# Mutational analysis of a minibinder against a Hyphomicrobiales helix-turn-helix protein

The surface that the binder covers on this helix-turn-helix protein from Hyphomicrobiales is built from several helices and their adjoining loops. It mixes aromatic and aliphatic side chains with histidines and charged residues. The binder, a helical protein of 79 residues, lays its third helix across this surface, with additional contacts from helices 1 and 4.

Target sequence, which may be one domain of the protein: MSNDNMRNREKKHPHPHPIAIRPQDLADRLGVTRRYVYHLLRHPDTTRRLPAPFKIGRATFWRADEVQEWFDRQAERRLSAWMPS

Starting binder sequence: QKKAAKDYSELQKKFYNTAKDLFRSYLKEENFKSMSEKELKAIAVLFFIIVDSYIEQNASEEGLEEVREKLEERFAKAQ

In silico complex, binder last:
Amino acid sequence: MSNDNMRNREKKHPHPHPIAIRPQDLADRLGVTRRYVYHLLRHPDTTRRLPAPFKIGRATFWRADEVQEWFDRQAERRLSAWMPS
Amino acid sequence: QKKAAKDYSELQKKFYNTAKDLFRSYLKEENFKSMSEKELKAIAVLFFIIVDSYIEQNASEEGLEEVREKLEERFAKAQ
């Protein structure tokens, strides 16, 4: 019996309609400035660093899926850091 | 230089403790009691990211009240 869930690794995304997120949109969602978004892109602590963006012409974008994955890693790491040891 | 590094670490703690205390007070409110664990974790991370931005952009003792006000304003409208 094949398990339909086995295909999730590569096609786990519901059909790819990745919404491209611009720097100001990301800043608004996070509640910070656009300047700080660019700081996150180059953050010296690699565990806080945003994923690499891509360009369409001169415009900078992030894939929504990559931002979500980055955000989820912040949740896991940050909550652990609040716990003693 | 060693004293300066210690003072910065203590200021950093104050910023994070401010956010943590506010987050914990929201956990006691009815709107947050019905939220999923995933949603609550997302709110906590947003608190941390906002606090990090204050700390990393030359935060000061005056900034402690500013960050509290920013967090309260940002999330009070969700009610």

All structures and outcomes described here come from computation, and none has been measured. Each mutant is compared with the template, meaning the best design up to that point.

## Ser53Leu

Predicted affinity falls sharply with Ser53Leu. In helix 3 of the template, the small serine rests against target Val32 and Tyr36. The mutant cannot be placed reliably on the target, so its contacts are unknown, although a lack of room for leucine is a plausible cause. The starting design remains the template.

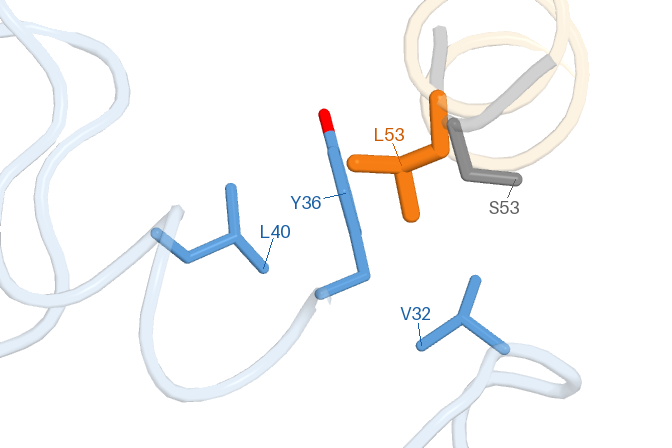
Ser53Leu, overlaid on the template's pose, near target Val32, Tyr36 and Leu40, with the old side chain in gray, the new one in orange and target residues in blue. Here and below, any dashes link polar atoms that lie close in one sampled model; the description keeps to bonds found in a majority of the models.

## Ala42Asp

Ala42Asp improves predicted binding. Like the alanine it replaces in helix 3, the aspartate lies against target Phe71, but it also brings a negative charge close to target Asp72. That would ordinarily be unfavorable, so the contacts do not explain the gain. This mutant becomes the template.

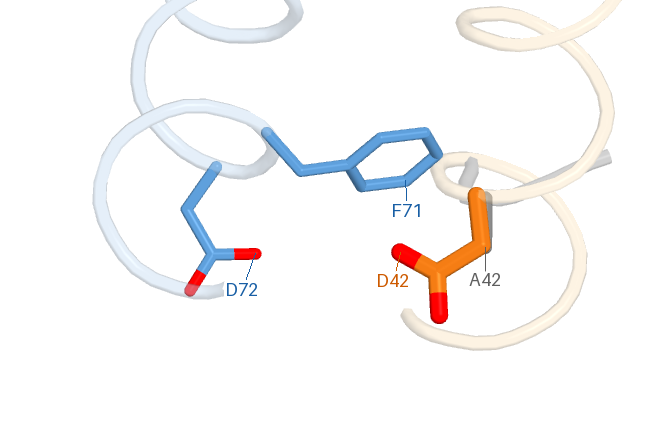
Ala42Asp beside target Phe71 and Asp72.

## Lys38Gln

With Lys38Gln, predicted binding is essentially unchanged. The helix 3 lysine only grazes target Gln68 and Asp72, and the glutamine makes no lasting contact, which suggests a peripheral position. Binder Arg74 loses its hydrogen bond to the backbone of target Asp28 at no evident cost. The template keeps Lys38.

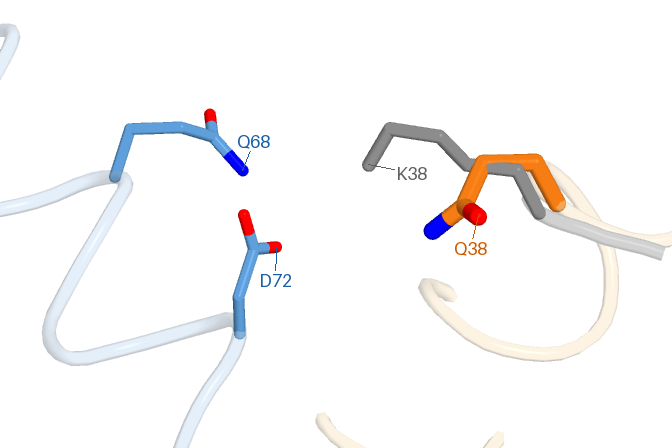
Lys38Gln with target Gln68 and Asp72.

## Val45Leu

The modelled interaction gets weaker with Val45Leu. Both side chains reach from helix 3 to target Phe71, Gln74 and Ala75, but in the mutant, binder Ile49 loses contact with target Trp70. The longer leucine may disturb the fit one helical turn away, and it is not retained.

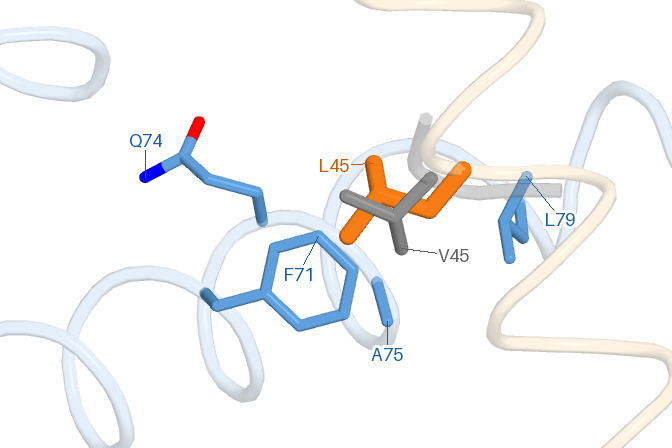
Val45Leu among target Phe71, Gln74, Ala75 and Leu79.

## Leu46Thr

Predicted affinity rises with Leu46Thr. Leucine at this helix 3 position touches target Leu30 and Phe71, whereas threonine touches only Phe71. Binder Lys38 and Asp42 gain hydrogen bonds to target Gln68, while binder Ile49 leaves target Phe71 and binder Arg74 loses its bond to the target Asp28 backbone. The smaller side chain may let the helix settle in a way that favors the new polar contacts. The template now carries Ala42Asp/Leu46Thr.

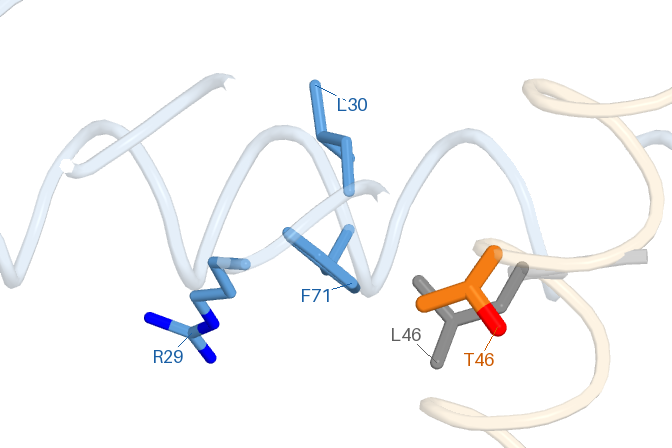
Leu46Thr near target Arg29, Leu30 and Phe71.

## Leu11Met/Glu37Lys

The predicted effect of Leu11Met/Glu37Lys is negative. Neither position 11 in helix 1 nor position 37 in helix 3 contacts the target consistently, before or after mutation. Even so, the hydrogen bonds to target Gln68 disappear, and binder Ile49 replaces Thr46 against target Phe71. The effect appears indirect and cannot be assigned to either mutation, and the pair is set aside.

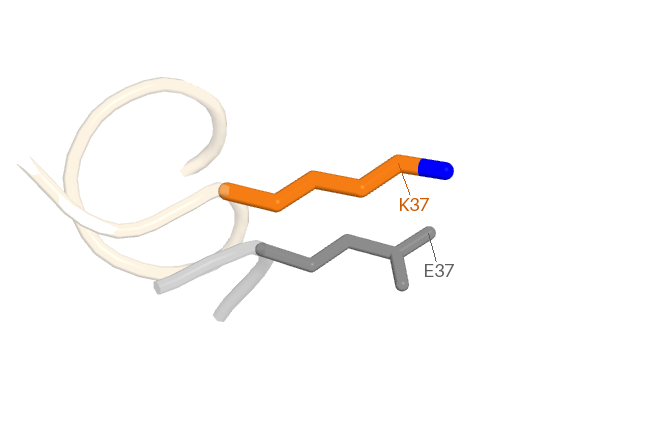
Glu37Lys, with no target residue near enough to be drawn.

## Lys38Ile/Asp52Gly

Lys38Ile/Asp52Gly greatly reduces predicted binding. Isoleucine gives up the lysine's hydrogen bond to target Gln68. Further along helix 3, glycine removes the salt bridges to target Arg48 and Arg78 and merely brushes target Tyr36. A new hydrogen bond from binder Tyr16 to target Arg48 does not compensate. The lost charge pairing and glycine's poor helix propensity are likely contributors, although neither mutation is tested alone. The template stands.

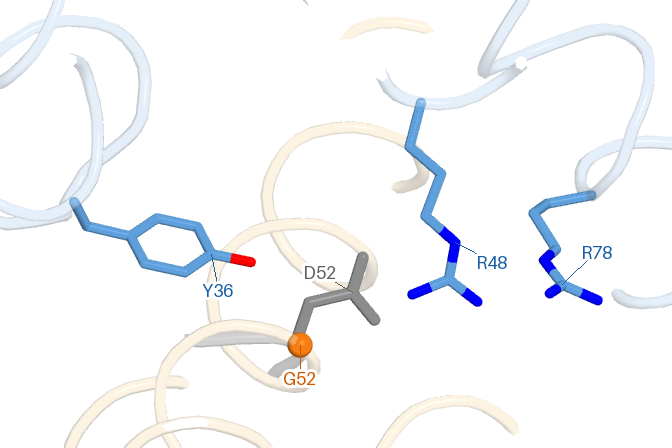
Asp52Gly with target Tyr36, Arg48 and Arg78.

## Lys70Arg

Lys70Arg is expected to hurt binding. The helix 4 lysine lies against Gly31 in a target loop, whereas arginine forms a hydrogen bond to that residue's backbone. With the charge conserved and a bond gained, the contacts offer no clear reason for the decline. Lys70 stays in the template.

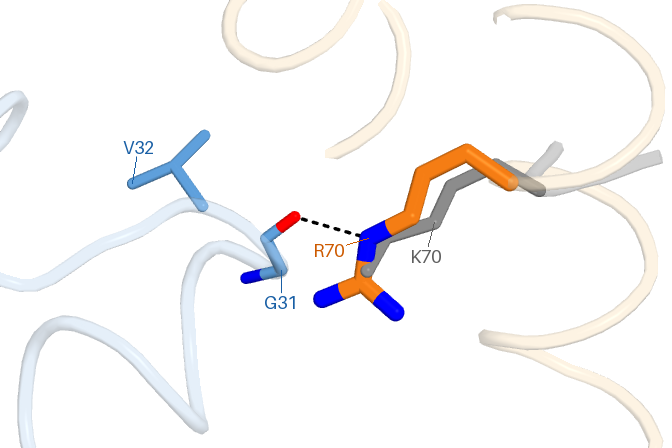
Lys70Arg next to target Gly31 and Val32.

## Phe47Trp

Predicted affinity falls with Phe47Trp. Either aromatic ring extends from helix 3 to meet target Trp82. Elsewhere, binder Arg74 regains its bond to the target Asp28 backbone, while binder Lys38 loses its bond to target Gln68. The larger ring finds no additional partner and may shift the helix, so phenylalanine is kept.

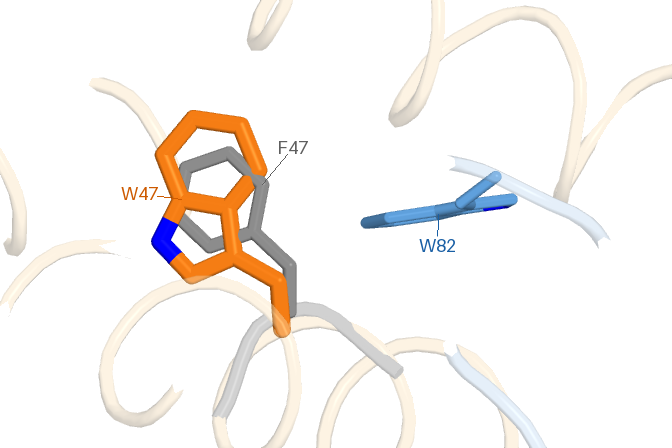
Phe47Trp beside target Trp82, with the template overlaid on the mutant's pose.

## Asp42Asn

Asp42Asn leaves predicted binding about the same. Asparagine preserves the hydrogen bond to target Gln68 and the contact with target Phe71 while removing the like charge near target Asp72. Among other shifts, binder Lys38 loses its bond to Gln68 and binder Arg74 gains one to the target Asp28 backbone. Position 42 thus seems to suit a short polar group, whether charged or not. Asp42 remains in the template.

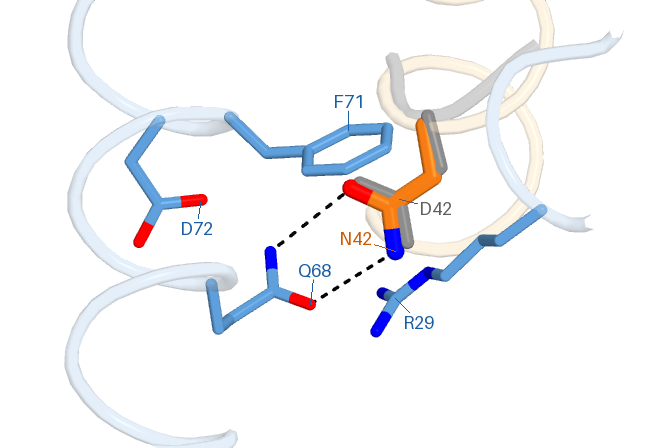
Asp42Asn with target Arg29, Gln68, Phe71 and Asp72.

## Glu56Met

The modelled interaction becomes much weaker with Glu56Met. This helix 3 glutamate forms hydrogen bonds to target Tyr36, His39 and His43 and a salt bridge with target Arg48. Methionine touches Tyr36 and His39 but reproduces none of these polar interactions, and the distant bonds to target Gln68 are also lost. The site appears to need the carboxylate's chemistry more than a long side chain, and the mutation is discarded.

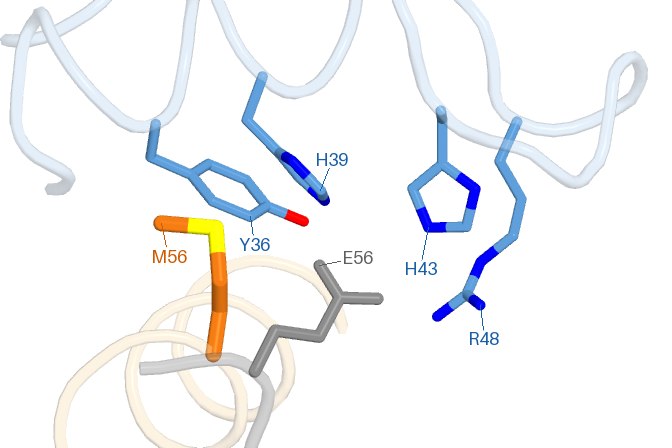
Glu56Met facing target Tyr36, His39, His43 and Arg48.

## Ile49Leu

Ile49Leu has a strongly negative predicted effect. From the middle of helix 3, isoleucine contacts target Leu30, Tyr36 and Trp70. Leucine keeps Leu30 and Trp70 but loses Tyr36, and binder Lys70 parts from target Gly31. Because the two residues are isomers, side-chain shape probably matters here, although these modest contact changes hardly account for so large a drop. The template retains Ile49.

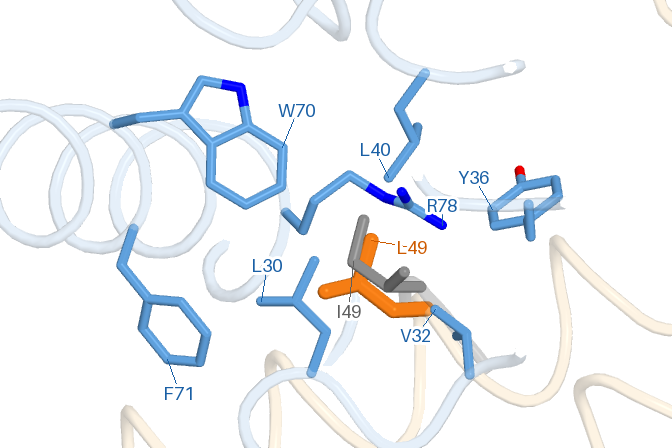
Ile49Leu among target residues including Leu30, Tyr36, Trp70 and Phe71.

## Ile50Leu

Predicted binding is reduced by Ile50Leu. The helix 3 isoleucine sits against target Gly31, whereas leucine only skims target Leu30, Gly31 and Val32. Salt bridges appear from binder Lys41 to target Asp72 and from binder Asp42 to target Arg29, but the bonds to target Gln68 vanish. Branching close to the backbone may fit this loop better, and Ile50 is kept.

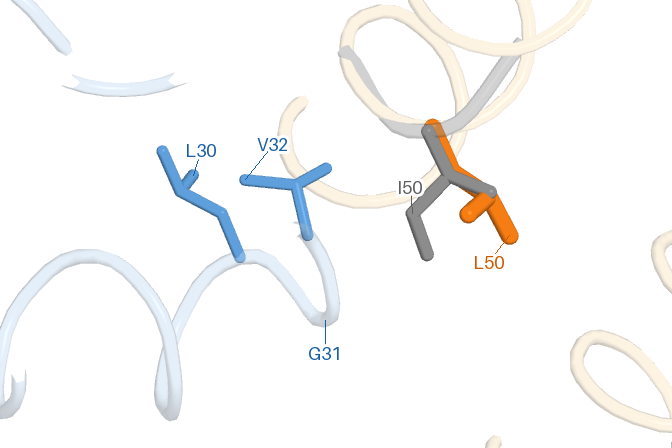
Ile50Leu alongside target Leu30, Gly31 and Val32.

## Thr46Phe/Glu56Leu

Predicted affinity falls steeply with Thr46Phe/Glu56Leu. Phenylalanine adds target Leu30 to the existing contact with target Phe71. Leucine touches target Tyr36 and His39 but loses the glutamate's hydrogen bonds and salt bridge, and the bonds to target Gln68 again disappear. The resemblance to Glu56Met suggests that position 56 could explain much of the loss, while the effect of Phe46 is unresolved. Neither mutation is adopted.

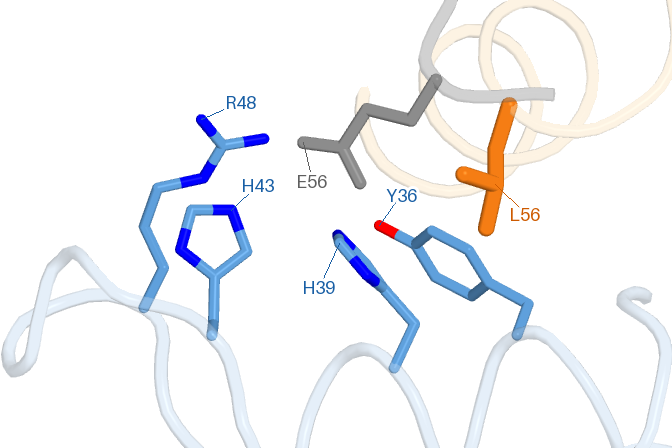
Glu56Leu with target Tyr36, His39, His43 and Arg48.

## Leu11Met/Phe48Leu

The modelled interaction gets stronger with Leu11Met/Phe48Leu. Binder Met11 has no lasting target contact, and Leu48 in helix 3 meets target Arg78, Leu79 and Trp82, just as phenylalanine does. Binder Leu40 and Lys41 now reach target Met83, and binder Arg74 bonds to the target Asp28 backbone. Some contacts are lost, including the salt bridge from binder Glu56 to target Arg48. The smaller leucine may let the target's C-terminal loop settle closer, though this mutant alone cannot separate the mutations. Both enter the template.

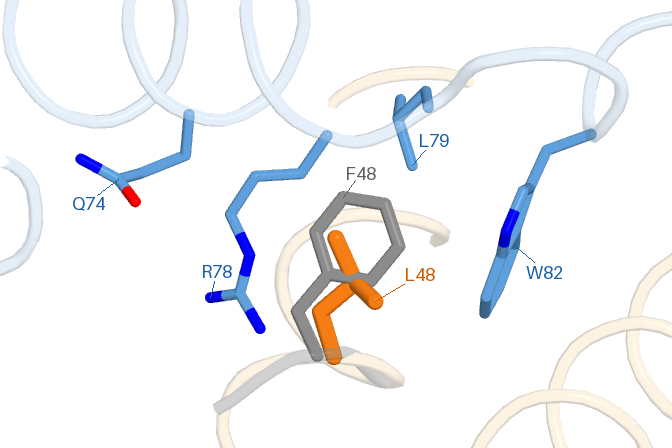
Phe48Leu near target Gln74, Arg78, Leu79 and Trp82.

## Leu48Phe

Leu48Phe, which restores phenylalanine while keeping Met11, lowers predicted affinity. The residue still contacts target Arg78, Leu79 and Trp82, but binder Leu40 loses target Met83 and binder Ala44 loses target Trp82. This reversal isolates a benefit of leucine, probably through the fit that it allows its neighbors. Leu48 stays in the template.

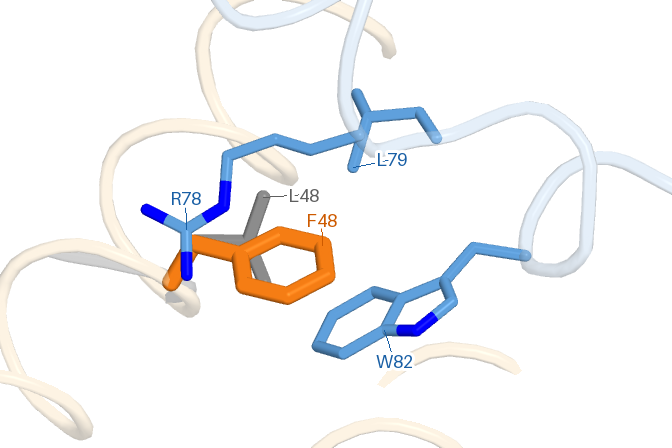
Leu48Phe beside target Arg78, Leu79 and Trp82.

## Asp42Glu/Val45Gly

Asp42Glu/Val45Gly is expected to hurt binding severely. The longer glutamate leaves target Gln68 and Phe71 for a salt bridge with target Arg29. Glycine gives up valine's packing against target Phe71, Gln74 and Ala75, retaining only a glancing contact with Phe71. An unfilled space and a less stable helix 3 are plausible causes, but the two mutations are not separated, and the template is unchanged.

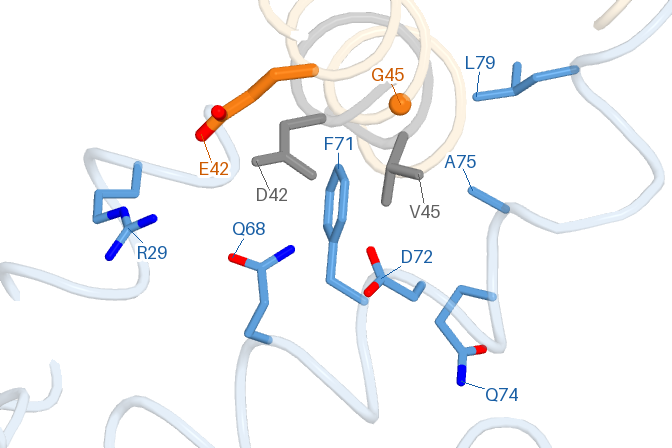
Asp42Glu/Val45Gly with target residues including Arg29, Gln68, Phe71, Gln74 and Ala75.

## Tyr16Glu

For Tyr16Glu, the predicted effect is negative. The helix 1 tyrosine forms a hydrogen bond to target Arg78, which glutamate replaces with a salt bridge. Binder Lys41 and Thr46 also gain contacts with target Ala75 and Phe71, respectively. These apparently favorable changes leave the outcome unexplained, and Tyr16 is retained.

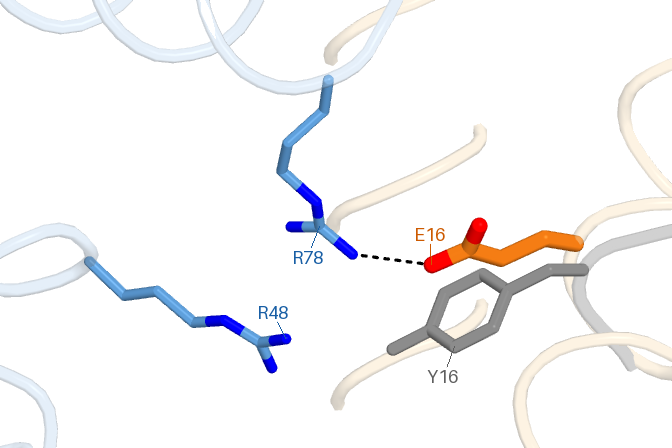
Tyr16Glu near target Arg48 and Arg78.

## Lys38Gln/Ile49Val

Predicted binding is roughly unchanged with Lys38Gln/Ile49Val. Glutamine bonds to target Asp72 instead of the lysine's partner, Gln68. Valine keeps target Leu30 and trades target Trp70 for Tyr36. Unlike leucine, valine shares isoleucine's branch at the β-carbon, which may explain why it is tolerated, although compensation between the mutations cannot be excluded. The template is not replaced.

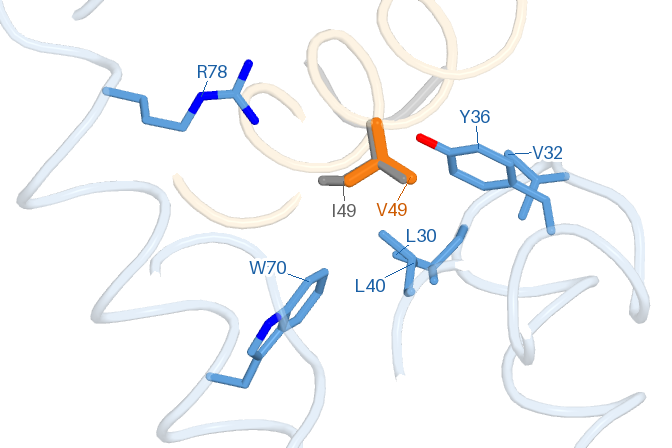
Ile49Val among target residues including Leu30, Tyr36 and Trp70.

## The final design and the preferences of the target

The best design is Leu11Met/Ala42Asp/Leu46Thr/Phe48Leu. Its predicted binding is greatly improved over that of the starting design, and its interface is modelled with confidence.

Final binder sequence: QKKAAKDYSEMQKKFYNTAKDLFRSYLKEENFKSMSEKELKDIAVTFLIIVDSYIEQNASEEGLEEVREKLEERFAKAQ

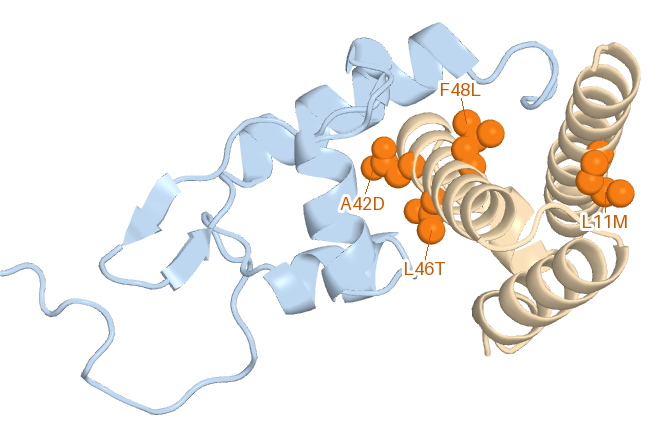
The final complex, with the target in pale blue, the binder in pale orange and the side chains that differ from the start as orange spheres.

The predictions favor a binder whose third helix presents compact, β-branched hydrophobic residues. Binder Val45 meets target Phe71, Gln74 and Ala75, binder Ile49 meets target Leu30 and Trp70, and binder Ile50 covers target Gly31. Leucine reduces predicted binding at each of these positions, whereas valine appears tolerable at 49. Extra bulk nearby is also disfavored: threonine is preferred to leucine at binder position 46, phenylalanine to tryptophan at 47, leucine to phenylalanine at 48, and serine, strongly, to leucine at 53.

Around this core, the predictions favor specific polar groups. Binder Glu56 engages target Tyr36, His39 and His43, and binder Asp52 pairs with target Arg48 and Arg78, although the evidence for Asp52 comes from a double mutant. Aspartate or asparagine suits binder position 42, Tyr16 and Lys70 are best kept on the flanking helices, and position 38 accepts lysine or glutamine. The models argue against hydrophobic replacements for Glu56, probably against glycine in helix 3, and against assuming that a new hydrogen bond or salt bridge is enough to improve a design.